Q: The target is an SMI1/KNR4 family protein from Listeria.

Target sequence: MMKLSNPNGKVSEEDIQKFESINEFVLPQVYRAFLKDTNGGETEPSTFFISENEGASVLNSFFGLGDIYENLQDFIEIYDERLPDGFIPIGSDPGGNAICVSVNKDNSDNIYFWDHEEETENPNEMSNVFFLANDIEEFINNFYED

Starting antibody Fv, numbered sequentially along each chain: VH: DVQLQESGPSLVKPSQTLSLTCSVTGDSITIGYWSWIRKFPGNRLEYMGYVSYRGSTYYNPSLKSRISITRDTSKNQYYLDLNSVTTEDTATYYCANLNRYYWGQGTLVTVSA VL: DIVLTQSPATLSVTPGNSVSLSCRASQSVYYDLHWYQQKSHESPRLLIKYGRLSESGIPSRFRGRGRGTRFRLSINSVETEDFGMYFCQQNHKKFYTFGGGTKLEIK

The predicted pose of the binder on its target:
């Protein structure tokens, strides 16, 4: 059974709406509900498959909203202009890579792996981006113990 | 609790191969990037290279003809081999994960006749 | 290769005064620049990650700023335990490098 722990406390609907307004996007439905319910945190198990060629990795944590150690707003700034359009960094792995959710209409709620070692000058080429799941609930449900 | 521990000889003769082991506990070397760094007597740090979670390697160009970094995932260890050493390779050698900011204690290796 | 140039090489300061250390990258590393402190006979200790985020347990007198090619580490009201070596390190893409270091010593 998946365990999800949240050290950050919950966020209000108003907090999320302010976050969306500041960053000029609307969070996709499944991720928005996850953020409201959990506000980041760690999982057990936390290992996830990427692809045959990329192998697997481990989630450090999902970022949360608010004045916390690893927060969404800080990492949006850190990755500004580096991620494909409409991709929001929502977590990290031990390699310094990003777990992202899309706010785009065509792939809304989809979860991706962004490999920082293969970063290119044009992030929208997506050559270092790998699909993980249709939404964050599916992504977390696919975690396994290695 | 992640711990990295360097082991190997403290004295190596010129022209030989310097071989070190990093033993990792509390984390799997199949995740992330696993590096070797050295500190020279003048307190200068030099990044030597890494082995990645996929088994790929990257080496400092100044060392690329002499360096090899390998791993054994069944032992959760990774290794440094530096060929054809000279006295200028005398340094404290660290294993580290620079993306998670874990460092070993370092091991001094002296190269002398 | 991304070269990190630290200045000054040595900085002498009386405890209680504030200092600023510089790190310049030969090409943009965005925020992929980190600051370490190393005291004699110790492993390097992470102070600041991503140019500006303090590591857990680091005193608030250490502050980082910058992005791209120009970064600074400020130490407000230097304390006696702060003397030692300071290194910047970048991990942009595959090629990782360290700066040459700044020695912080008592004036």

A: All structures and effects on binding here are computed predictions, not measurements.

Q: What do VH R100→G in CDR-H3 and VL D32→E in CDR-L1 do?

A: Predicted affinity falls. The longer VL E32 keeps the salt bridge to target R82 and adds a hydrogen bond to H116. But glycine at VH 100 gives up arginine's contact with target P94, which may outweigh that gain. The start remains the running best.

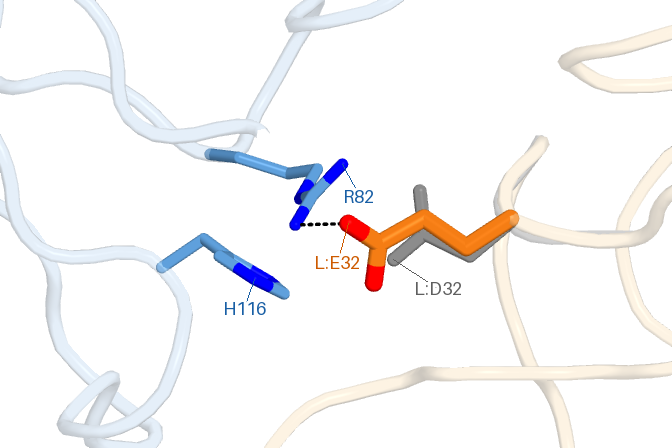
VL D32→E beside target R82 and H116, with the old side chain gray, the new one orange and target residues blue. Dashes in these pictures mark polar contacts in a single prediction; the text follows the consensus of the predictions, so the two can differ.

Q: What about VL Y50→A in CDR-L2 with VL Y96→N in CDR-L3?

A: This variant lowers predicted affinity and is dropped. VL Y50 lies against target F75 and I78, whereas alanine reaches only I78. VL N96 loses tyrosine's hydrogen bond to target E117. Either loss could be responsible.

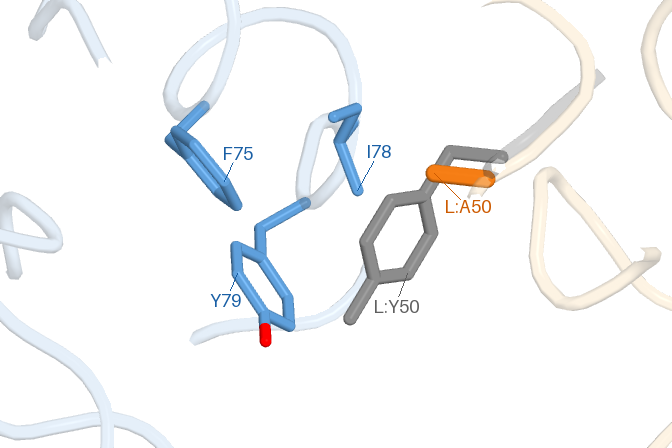
VL Y50→A near target F75, I78 and Y79.

Q: And VH Y33→L in CDR-H1 with VL Y31→S in CDR-L1?

A: Predicted affinity rises, making this the running best. VH L33 still touches target E117 but leaves G95. VL S31 stays against target I78 while giving up tyrosine's contact and hydrogen bond with E77. Contacts are only lost, so they do not explain the gain.

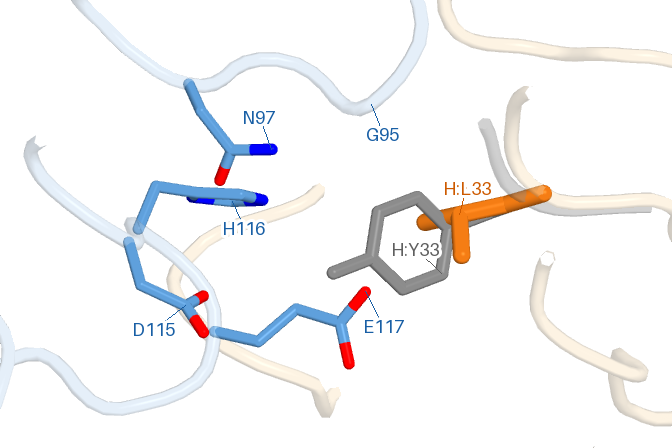
VH Y33→L near target G95, H116 and E117.

Q: How does VH I31→F in CDR-H1 fare with VL Y50→F?

A: The pair raises predicted affinity and is carried forward. VH I31 touches target V58 and P94; phenylalanine spreads across T47, A56, S57, V58 and D146, a largely strand surface that plausibly suits a flat ring. VL F50 holds target F75 and I78 without the hydroxyl. The contacts point toward VH F31, though neither mutation is tested alone.

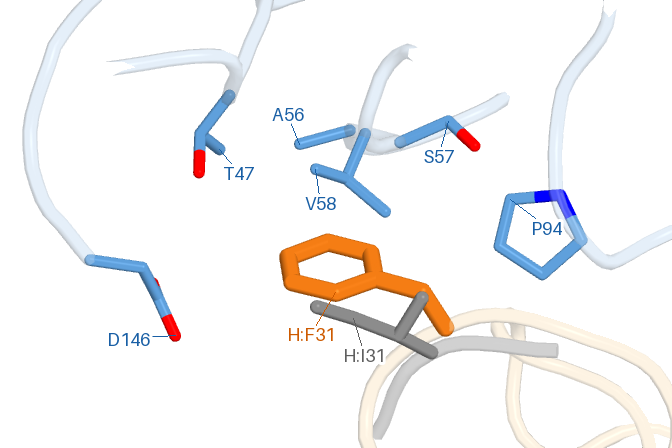
VH I31→F beside target T47, A56, S57, V58 and D146.

Q: What happens with VH F31→Y and, in CDR-H3, VH N99→D?

A: Predicted affinity holds about level, so the running best stands. VH Y31 keeps target A56, S57 and V58, loses T47 and hydrogen-bonds to D146. VH D99 meets target G95 and G96 as asparagine does, while VL Y96 switches its hydrogen bond from E117 to H116. An added negative charge facing this acidic target might offset a benefit from tyrosine, or both mutations may be neutral.

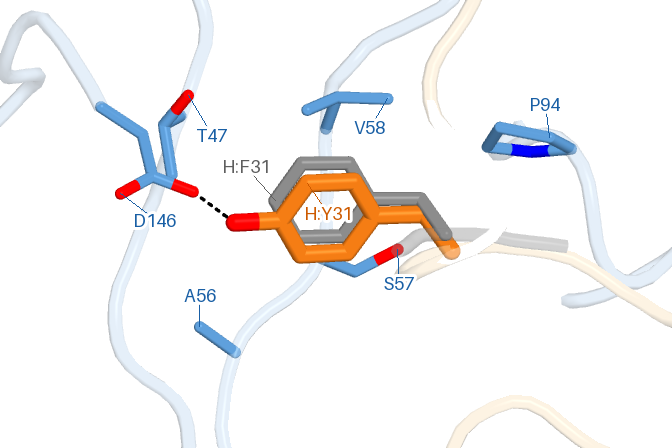
VH F31→Y beside target A56, S57, V58 and D146.

Q: What of VL S31→N with VL S56→N in CDR-L2?

A: There is little change in predicted affinity, and neither is kept. VL N31 touches target I78 just as serine does. VL N56 rests against target Y69, which serine only grazes, but the backbone hydrogen bond from VL N91 to target H116 disappears. Both positions seem to tolerate either small polar residue.

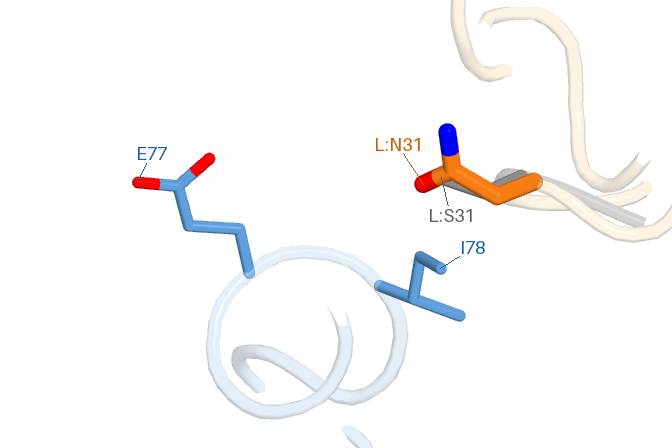
VL S31→N near target E77 and I78.

Q: How about VH F31→I with VH N99→L?

A: Predicted affinity falls below the running best. VH I31 touches only target P94, abandoning the surface that the ring covers. VH L99 keeps target G95 but loses G96, and VH L33 and VL Y96 both let go of E117. This fits a preference for a ring at VH 31, although leucine may share the blame.

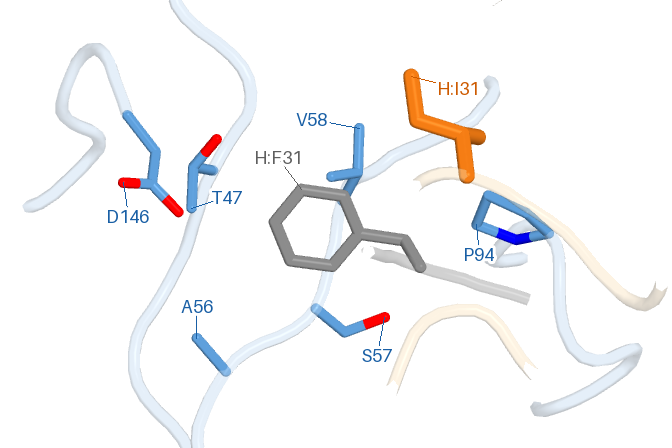
VH F31→I near target A56, S57, V58 and P94.

Q: And VH F31→W with VL F50→W?

A: With these, predicted affinity falls, so both phenylalanines stay. VH W31 covers much the same patch, trading target D146 for P94, and VL W50 still meets F75 and I78. However, VH N99 loses target G96, and VL Y96 loses its hydrogen bond to E117. The larger rings may shift neighboring loops out of place.

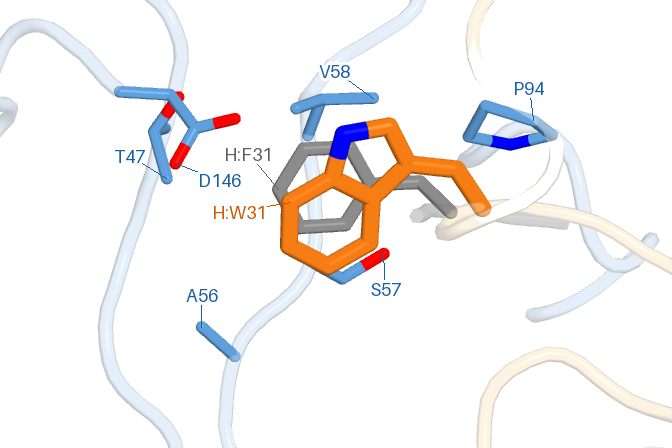
VH F31→W beside target T47, V58, P94 and D146.

Q: What comes of VH L33→W with VH N97→I in CDR-H3?

A: Predicted affinity falls sharply, and the variant is discarded. VH W33 retains the contacts leucine makes with target G95 and E117 in the running best, adding a hydrogen bond to E117. VH I97 loses asparagine's faint touch on target P94. Nearby, VH N99 gains a hydrogen bond to the target G95 backbone but leaves G96, and VL N91 releases H116. These exchanges hardly explain so large a fall; crowding or an altered CDR-H3 shape is possible.

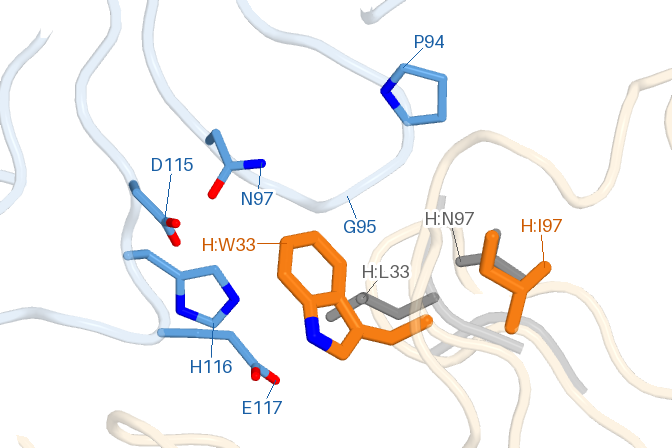
VH L33→W and VH N97→I near target P94, G95 and E117.

Q: What about VH F31→Y with VH Y58→T in CDR-H2?

A: Here predicted affinity rises, and the variant becomes the running best. VH Y31 again lies across target A56, S57 and V58 and hydrogen-bonds to D146. VH 58 has no lasting target contact as either residue, yet VH R54 gains a salt bridge to target E117 as VL Y96 loses its hydrogen bond there. Since VH F31→Y brings no net gain alongside VH N99→D, either threonine helps indirectly or aspartate masks tyrosine's benefit.

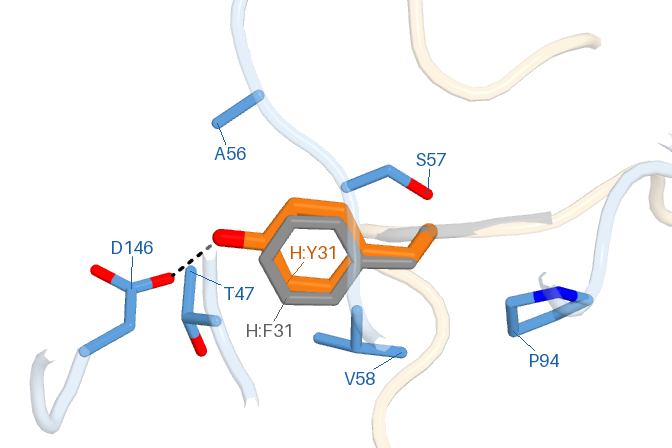
VH F31→Y near target T47, A56, S57, V58 and D146.

Q: How do VH N99→G and VL S56→A fare?

A: They bring a steep fall in predicted affinity and are not kept. VH N99 nestles against target G95 and G96, whereas glycine merely brushes P94, and neighboring VH R100 loses its packing against N60. VL A56 grazes target Y69 much as serine does. The likelier cause is glycine, which removes a side chain and may loosen CDR-H3.

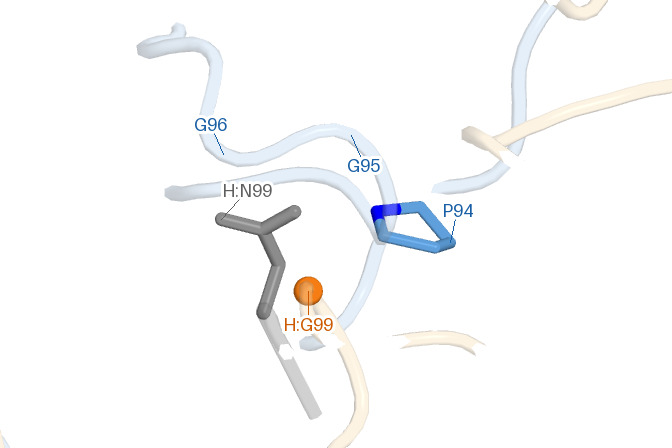
VH N99→G beside target P94, G95 and G96.

Q: What does VL K49→W in the framework do with VL F50→Q?

A: Predicted affinity falls, leaving the running best unchanged. VL W49 keeps the contact and hydrogen bond with target Y69 and reaches F75, but forfeits lysine's salt bridge to E70. VL Q50 touches target I78 and loses F75. A neighboring ring apparently cannot make up for the lost charge and phenylalanine together.

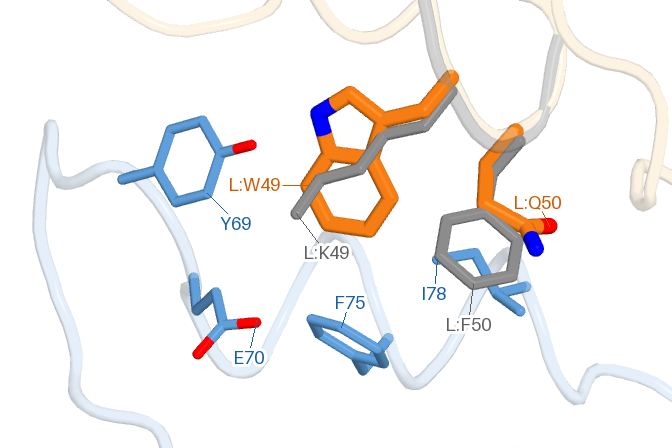
VL K49→W and VL F50→Q beside target Y69, E70, F75 and I78.

Q: And VL F50→K with VL L53→G, both in CDR-L2?

A: The fall in predicted affinity is large, so neither is retained. VL K50 reaches target I78 but not F75. VL G53 gives up leucine's contact with target D74, and the salt bridges from VL R52 to D74 and VH R54 to E117 vanish. The loop probably loses its snug fit against the target's helix.

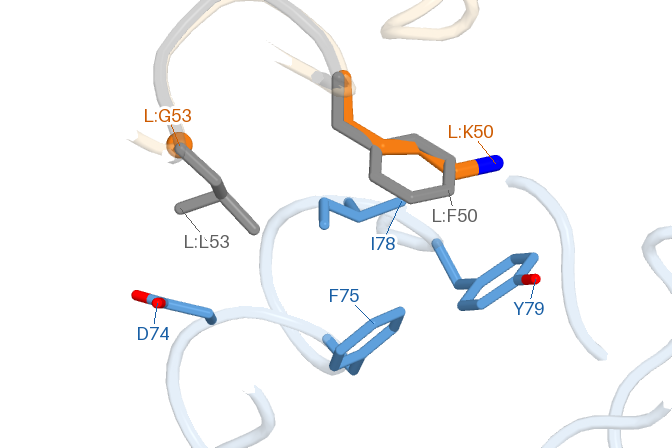
VL F50→K and VL L53→G beside target D74, F75 and I78.

Q: What happens with VH Y31→W and its CDR-H1 neighbor VH G32→F?

A: Predicted affinity falls a long way. VH W31 keeps target S57 and V58 but loses A56 and the hydrogen bond to D146. VH F32 presses against target P94, which glycine only skims. Meanwhile, VH Y50 loses its packing against target E117, and VH R54 its salt bridge there. The added bulk may displace the heavy-chain loops, so the running best stands.

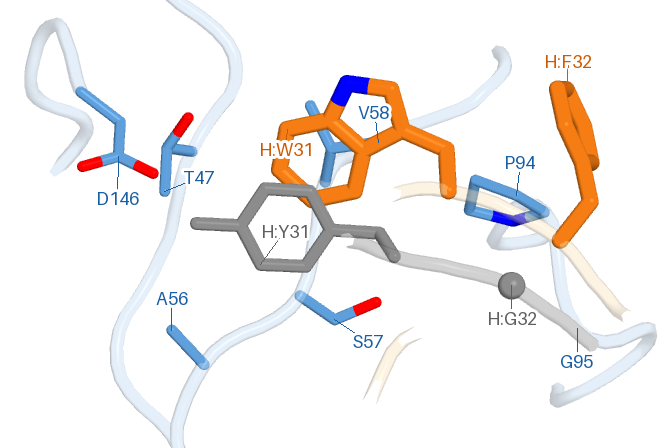
VH Y31→W and VH G32→F near target V58, P94, G95 and D146.

Q: Which design is best overall?

A: It carries VH I31→Y, VH Y33→L, VH Y58→T, VL Y31→S and VL Y50→F. Its predicted affinity is far above the start's, and its interface is modelled with confidence.

Final sequence: VH: DVQLQESGPSLVKPSQTLSLTCSVTGDSITYGLWSWIRKFPGNRLEYMGYVSYRGSTTYNPSLKSRISITRDTSKNQYYLDLNSVTTEDTATYYCANLNRYYWGQGTLVTVSA VL: DIVLTQSPATLSVTPGNSVSLSCRASQSVYSDLHWYQQKSHESPRLLIKFGRLSESGIPSRFRGRGRGTRFRLSINSVETEDFGMYFCQQNHKKFYTFGGGTKLEIK

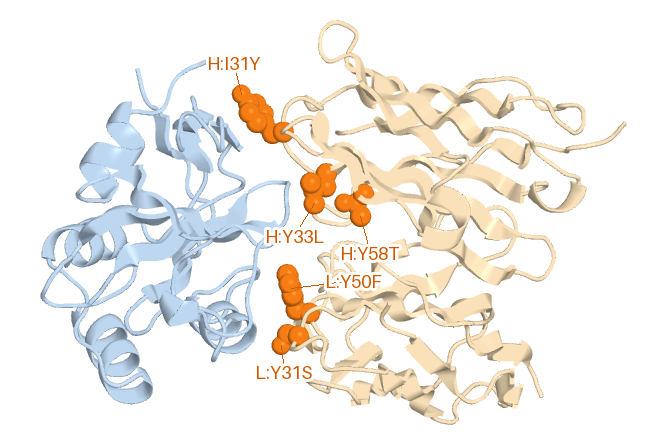
The final complex, with the target pale blue, the binder pale orange and side chains that differ from the start as orange spheres.

Q: What does this target want from a binder?

A: The predictions favor a single aromatic ring at VH 31 over target A56, S57 and V58, with tyrosine also reaching D146. They favor another at VL 50 against target F75 and I78. Around target P94, G95 and G96, they favor keeping VH N99 and R100, with VH G32 left small. The best design also has smaller residues than tyrosine at VH 33, VH 58 and VL 31.

Complementary charges surround these contacts: VH R54 meets target E54, D115 and E117, VL K49 meets E70, VL R52 meets D74 and E77, VL K94 meets E118, and VL D32 meets R82. Most are never varied, so their importance is inferred.

The predictions disfavor tryptophan at VH 31, VH 33, VL 49 or VL 50, glycine at VH 99, VH 100 or VL 53, and removing the ring at VL 50. Because every variant pairs mutations, these preferences are patterns rather than isolated effects.